Client: The target is the 2-oxoglutarate oxidoreductase subunit KorB from unclassified Chloroflexota.

Target sequence: MRMAEIIAGLPGAAYVVRRSVYDVRTIRQAKKAVITAFKAQLAGAGLSLVEFLSSCPTNWHMSPLEALAWVRDVMVPYFPLADFKVSDAVKALG

Starting minibinder: MAVVILEAGKDPNGEITATITFVDDDDDDDDDDELDAIIAALVEALAAIVKENPKFKKPIKEVVKQLKKGASSKTIKALLDELEKLAS

Structure prediction before any mutation:
């Protein structure tokens, strides 16, 4: 189920994103998303949701390099790492 | 595949709330390294946030309680203990 896409459709949702932590860049973006989600609550912008995907299929015992490729090539096409809703109030925090 | 969901909002009294949901088969230990990476990233971000505004202390303390349920390594448990001290 694509929880982030569903929640982004709700009128009370102000900030809904999907993140992962498979490399330094994605980790940095994940941290930024968490900070934004909480700062939105100070502004009263509405519900924030950050959905984190795991990079590892448990039955494959992948190396770190294989896991990175699997997330990028297999998971992300079906579960995009994206901003599904960023309200104007949340954009103003930037 | 492990999925962690962070939700942040306000209750009817205007207090900031936050929850963590683990959405996967928790009986499968093969995902522990990836879950630990997610928790580590959360801890770093939450530590930065709690230092900025004491209104975040209570919801972050609640998040620490929930993250401890998913933490498997000594290193991650130590990170959560450090964050708990910051939120106290």
């Amino acid at each position: 189920m694509r929880m982030a896409e569903i929640i982004a459709g709700l009128p009370g949702a102000a900030y809904v994103v999907r993140r992962s932590v498979y490399d330094v860049r994605t980790i940095r973006q994940a941290k930024k998303a968490v900070i934004t989600a909480f700062k939105a609550q100070l502004a009263g912008a509405g519900l924030s949701l950050v959905e984190f995907l795991s990079s590892c299929p448990t039955n494959w015992h992948m190396s770190p390099l294989e896991a990175l490729a699997w997330v990028r090539d297999v998971m992300v096409p079906y579960f995009p790492l994206a901003d599904f809703k960023v309200s104007d109030a949340v954009k103003a925090l930037g | 595949m492990a999925v962690v969901i962070l939700e942040a909002g306000k209750d009817p009294n205007g207090e900031i709330t936050a929850t963590i949901t683990f959405v996967d088969d928790d009986d499968d230990d093969d995902d522990d390294d990836e879950l630990d990476a997610i928790i580590a990233a959360l801890v770093e971000a939450l530590a930065a946030i709690v230092k900025e505004n004491p209104k975040f202390k209570k919801p972050i303390k609640e998040v620490v309680k929930q993250l401890k349920k998913g933490a498997s390594s000594k290193t991650i448990k130590a990170l959560l203990d450090e964050l708990e001290k910051l939120a106290s």

Consultant: All structures and outcomes here are computed rather than measured, so real binding may differ.

Client: What do the binder replacements Ala8Val and Lys10Arg do?

Consultant: They are predicted to be neutral. In the first strand, Val8 adds contact with target Ala37 and Phe38, while Arg10 keeps lysine's hydrogen bond to the target Gln41 backbone. Neither is kept.

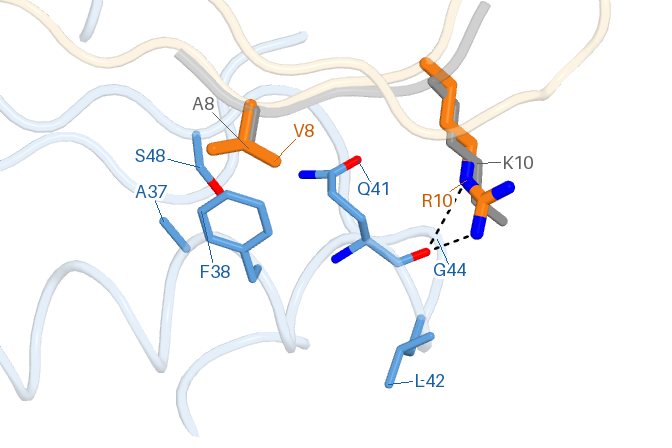
Ala8Val and Lys10Arg near target Phe38 and Gln41, with old side chains gray, new ones orange and target residues blue. In every panel, a dashed line is a polar contact in that particular model; the discussion ignores those that don't recur across predictions.

Client: What about Phe56Glu and Ile60Phe, in the second helix?

Consultant: The pair ranks far lower. Phe56 lies against target Phe38 and Leu42, whereas Glu56 touches only Leu42. Although Phe60 makes fuller contact with Phe38, a charge beside this greasy patch may be costly.

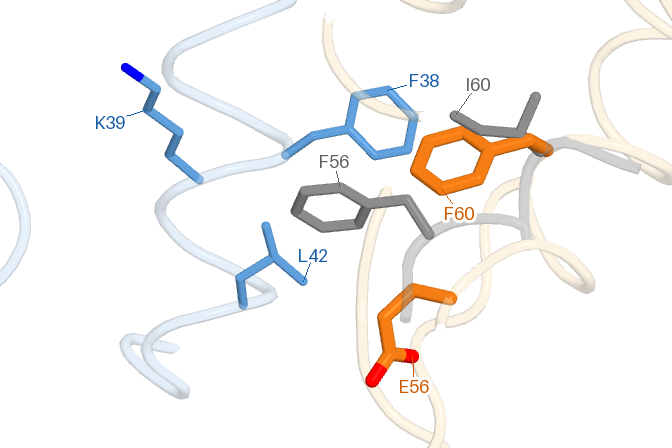
Phe56Glu and Ile60Phe with target Phe38, Lys39 and Leu42.

Client: And Met1Ser, Ile5Tyr, Lys10Arg and Glu34Leu together?

Consultant: This design comes out ahead in the prediction and becomes the parent sequence. Tyr5 retains contact with target Met3 and Leu49 and adds a hydrogen bond to target Glu51. Arg10 now also bonds to the target Leu42 backbone. Leu34, in the first helix, trades a hydrogen bond with target Ser55 for contact with target Val21, Ser54 and Val71, while Ser1 gives up most of methionine's packing. No single replacement can take the credit.

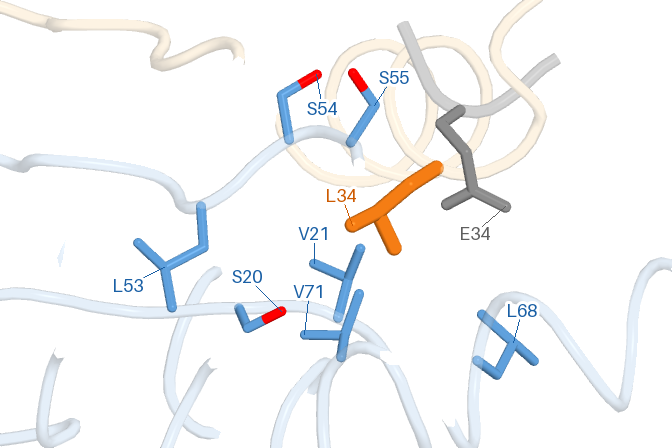
Glu34Leu with target Val21, Ser54, Ser55 and Val71.

Client: How do Ala37Asp and Phe56Asn fare?

Consultant: They are expected to hurt. Asp37 still touches target Val21, but Asn56 only grazes target Phe38 and Leu42. Both put polar groups beside hydrophobic surface, a plausible cause.

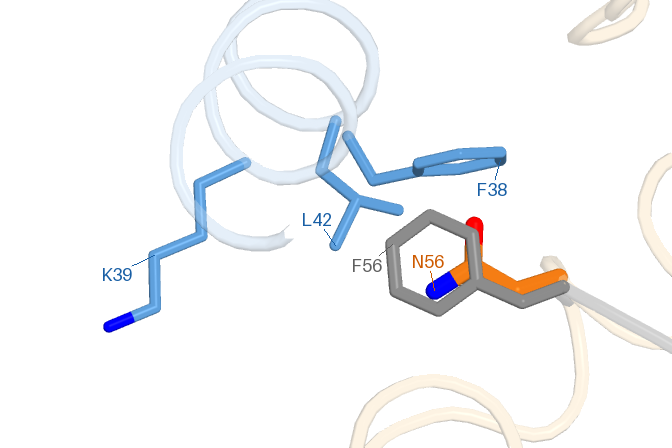
Phe56Asn with target Phe38, Lys39 and Leu42.

Client: What happens with Leu6Val and Phe56Tyr?

Consultant: They are predicted to weaken binding greatly. Val6 keeps the strand's backbone bond to target Val50, but touches target Phe52 instead of Val34 and Phe38. Tyr56 preserves the ring's contacts and adds a hydrogen bond to the target Phe38 backbone, so I suspect the shorter side chain at 6.

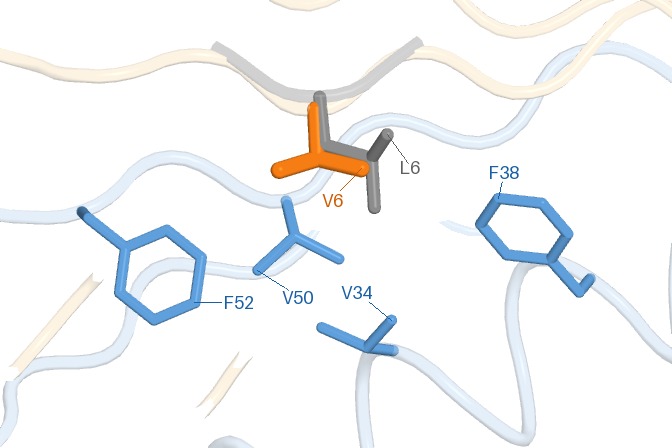
Leu6Val with target Val34, Phe38, Val50 and Phe52.

Client: Suppose the round combines Arg10Trp, Leu34Val, Ile38Phe and Pro59Tyr?

Consultant: It falls far behind in the prediction, and the binder cannot be placed reliably. In the parent sequence, Arg10 bonds to the target backbone, Leu34 and Ile38 both meet target Val21, and Pro59 brushes target Phe38. Three new aromatic rings might crowd the fit, but there are no dependable contacts to check.

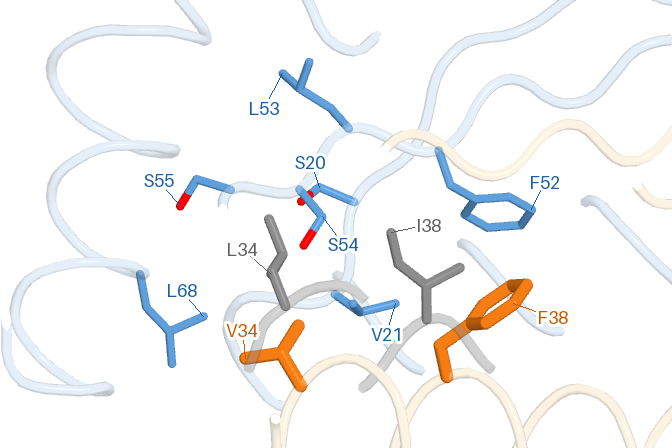
Leu34Val and Ile38Phe with target Val21, Phe52 and Ser54.

Client: What about Leu34Glu, Ala41Val, Glu44Gln and Ile49Val, all in the first helix?

Consultant: The ranking hardly moves, and the parent sequence stays. Glu34 regains its hydrogen bond to target Ser55, and Val41 sits more firmly against target Val21, Ile27 and Lys31. Gln44 turns the Lys31 salt bridge into a hydrogen bond, while Val49 loses target Val34. Gains and losses may cancel, but neither Leu34 nor that salt bridge looks indispensable.

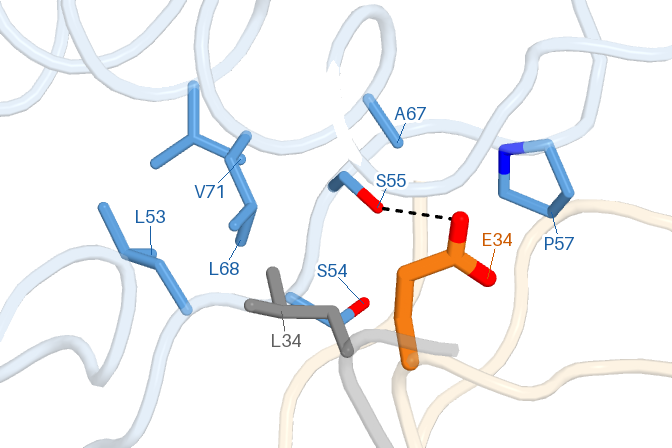
Leu34Glu with target Ser54, Ser55 and Val71.

Client: And Leu6Gln with Leu46Asn?

Consultant: These are predicted to be strongly deleterious, leaving no trustworthy binding arrangement. Both leucines, one from the strand and one from the helix, cover target Val34 and Phe38. Polar amides probably suit that hydrophobic center poorly.

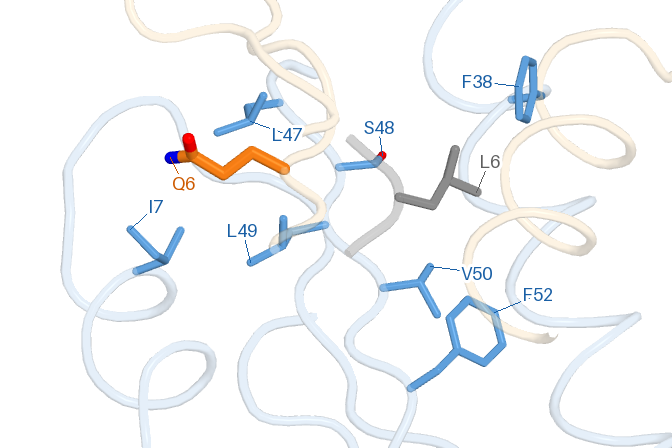
Leu6Gln overlaid on the parent sequence's pose, with target Phe38, Val50 and Phe52.

Client: How about Gly9Leu, Asp33Glu, Leu42Met and Phe56Ala?

Consultant: The set ranks about level and is not kept. Leu9 gains contact with target Leu47, and Glu33 with target Pro64. Met42 holds target Phe52 but loses Val34, and Ala56 has no lasting target contact. So the ring at 56 is dispensable in this combination, perhaps because the gains compensate.

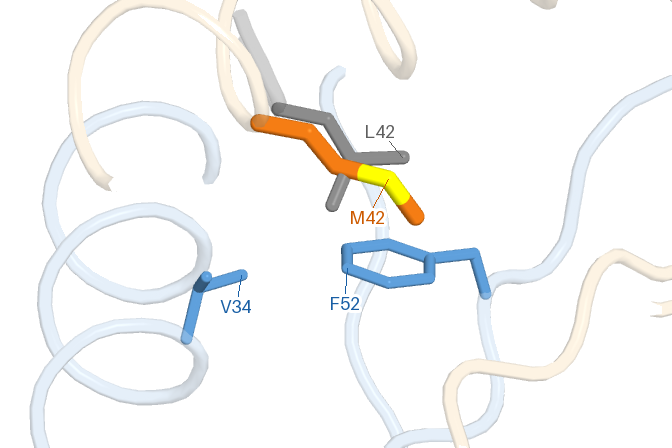
Leu42Met with target Val34 and Phe52.

Client: What do Leu6Ile and Leu34Gly do?

Consultant: They rank lower. Ile6 keeps target Phe38 but exchanges target Val34 for Phe52, suggesting that branching matters as well as hydrophobicity. Gly34 loses target Val21 and Val71 and may also loosen the helix.

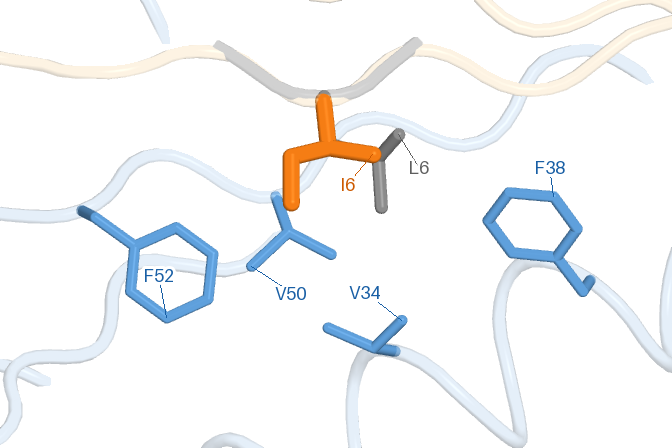
Leu6Ile with target Val34, Phe38, Val50 and Phe52.

Client: And Glu7Asp, Ala8Ser, Leu35Met and Ile49Pro?

Consultant: They are expected to hurt. Ser8 adds hydrogen bonds to target Ala37, Gln41 and Ser48, but Asp7 loosens contact with target Leu47. Met35, like leucine, only skims target Ser54. Pro49 largely abandons target Val34, Ile35 and Phe38 and could distort the helix, making it a likely contributor.

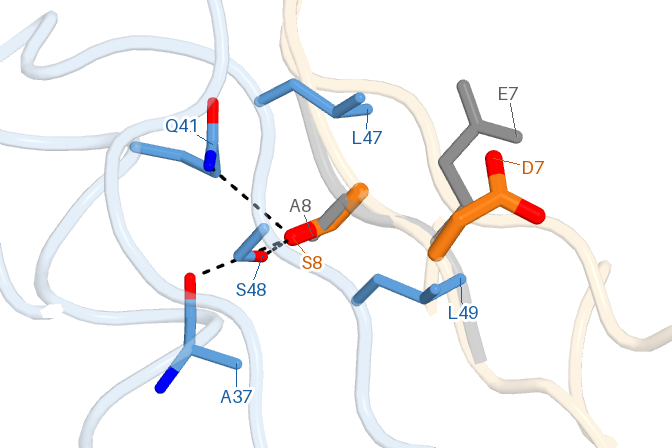
Ala8Ser and Glu7Asp with target Ala37, Gln41, Leu47 and Ser48.

Client: What comes of Ala37Arg and Ile49Leu?

Consultant: They are predicted to strengthen binding, and both enter the parent sequence. Where alanine simply touches target Val21, Arg37 also bonds to its backbone and reaches target Leu68. Leu49 keeps target Ile35 and Phe38 and trades Val34 for Lys39. Arginine's long stem and polar tip seem suited to that mixed surface, though either replacement could drive the gain.

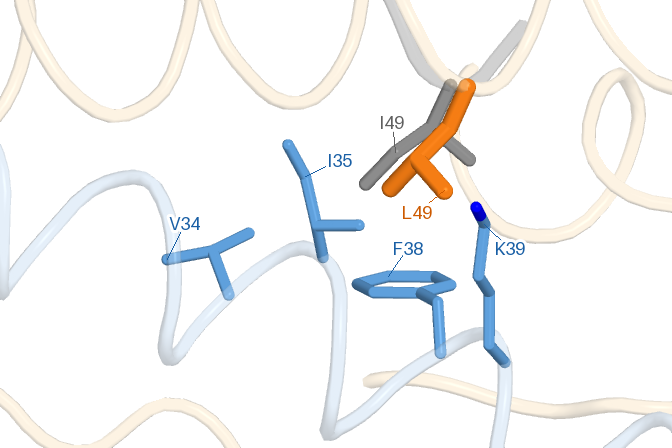
Ile49Leu with target Val34, Ile35, Phe38 and Lys39.

Client: What about Leu6Ile, Asp26His, Leu34Arg and Phe56Val?

Consultant: This round ranks much lower. Ile6 loses target Val34 and Phe38, and Arg34 loses target Val21 and Val71 despite a new backbone bond to target Ser54. Val56 still meets target Phe38 and Leu42, while His26, in a loop, drops a faint contact with target Thr58. Lost hydrophobic packing is a plausible explanation.

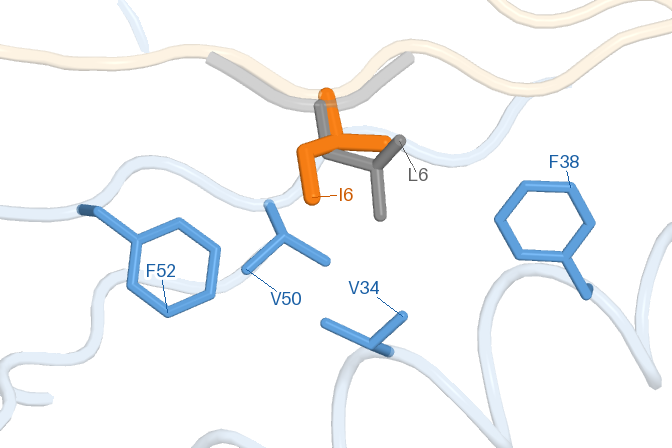
Leu6Ile with target Val34, Phe38, Val50 and Phe52.

Client: And Leu6Phe, Leu35Met, Leu46Val and Leu49Asn?

Consultant: They are expected to hurt badly. Phe6 keeps leucine's contacts and adds target Ala37, while Met35 and Val46 change little. Asn49 loses target Ile35 and Lys39, and binder Glu52's salt bridge to Lys39 disappears. The ring may be too bulky, though the contacts do not show that.

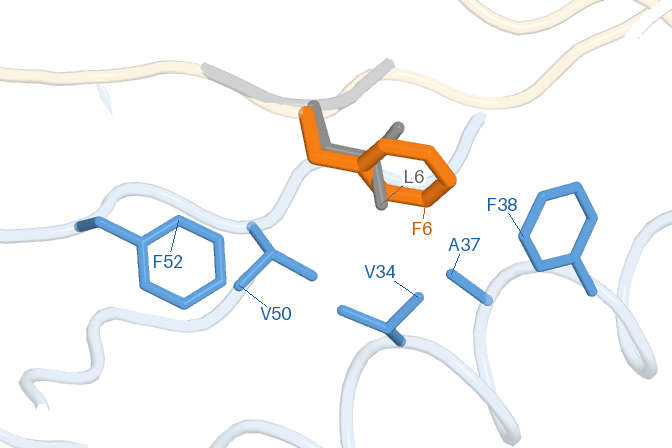
Leu6Phe with target Val34, Ala37, Phe38 and Phe52.

Client: How do Ala8Val, Arg37Met, Ala45Arg and Leu49Asn compare?

Consultant: They come out behind in the prediction. Val8 adds target Ala37 and Phe38, and Arg45 adds target Ile35. However, Met37 cannot form arginine's hydrogen bond to target Val21, and Asn49 scarcely meets the target's helix. Those losses probably outweigh the additions.

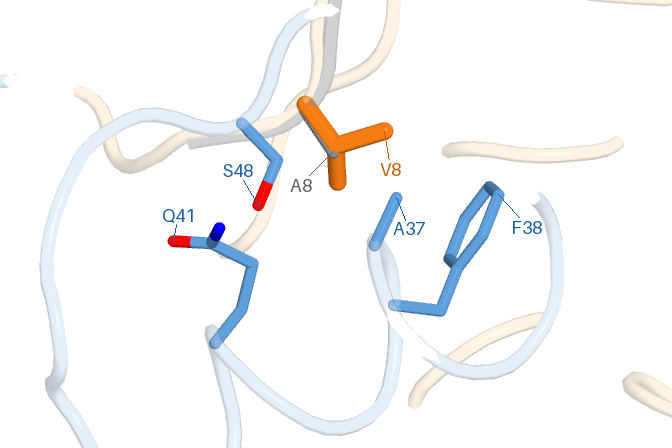
Ala8Val with target Ala37, Phe38, Gln41 and Ser48.

Client: What about Asp30Ala and Ala41Val?

Consultant: The pair is predicted to be deleterious. Binder position 30 has no stable target contact either way, and Val41 adds target Ile27 and Ala30 to alanine's contact with Lys31. Binder Arg10 loses its bond to target Leu42, but that also happens in a neutral round containing Val41, so the contacts leave this unexplained.

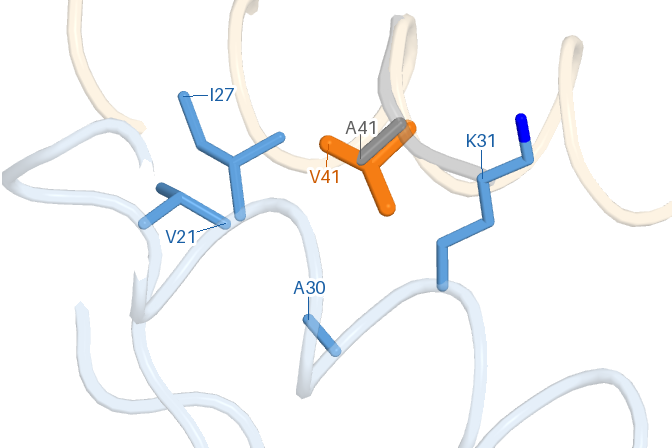
Ala41Val with target Val21, Ile27, Ala30 and Lys31.

Client: Which design is best overall?

Consultant: The one carrying Met1Ser, Ile5Tyr, Lys10Arg, Glu34Leu, Ala37Arg and Ile49Leu. It ranks far higher than the start, with a confidently predicted interface.

Its sequence: SAVVYLEAGRDPNGEITATITFVDDDDDDDDDDLLDRIIAALVEALAALVKENPKFKKPIKEVVKQLKKGASSKTIKALLDELEKLAS

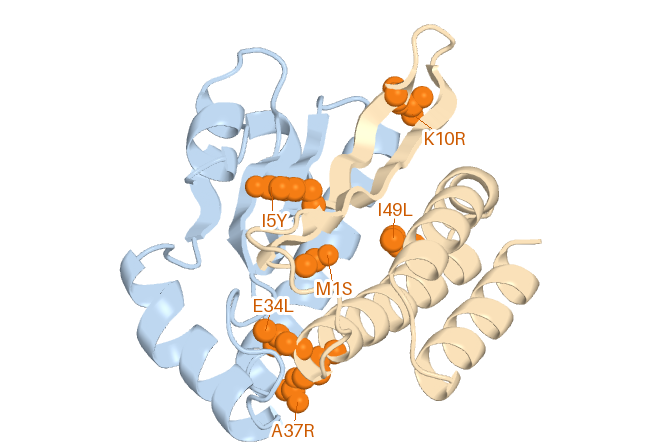
The whole final complex, with the target pale blue, the binder pale orange and side chains that differ from the start as orange spheres.

Client: What does this target want from a binder?

Consultant: The predictions favor a strand whose backbone pairs with target Ser48, Val50, Phe52 and Ser54, beside hydrophobic side chains covering target Val34, Phe38 and Phe52. Leucine looks best at binder position 6, since every design replacing it ranks lower, although always with other replacements. Binder Ile38, Leu42, Leu46 and Leu49 extend that hydrophobic cover, and Phe56 contributes without being essential.

Around the edges, the favored design pairs hydrogen bonding with reach: Tyr5 to target Glu51, Arg10 to the backbone of target Gln41 and Leu42, and Arg37 to target Val21. Binder position 34 accommodates leucine or glutamate. The predictions argue against polar side chains at binder positions 6, 46, 49 and 56, and against glycine at 34 or proline at 49. Extra contacts alone do not ensure a higher rank.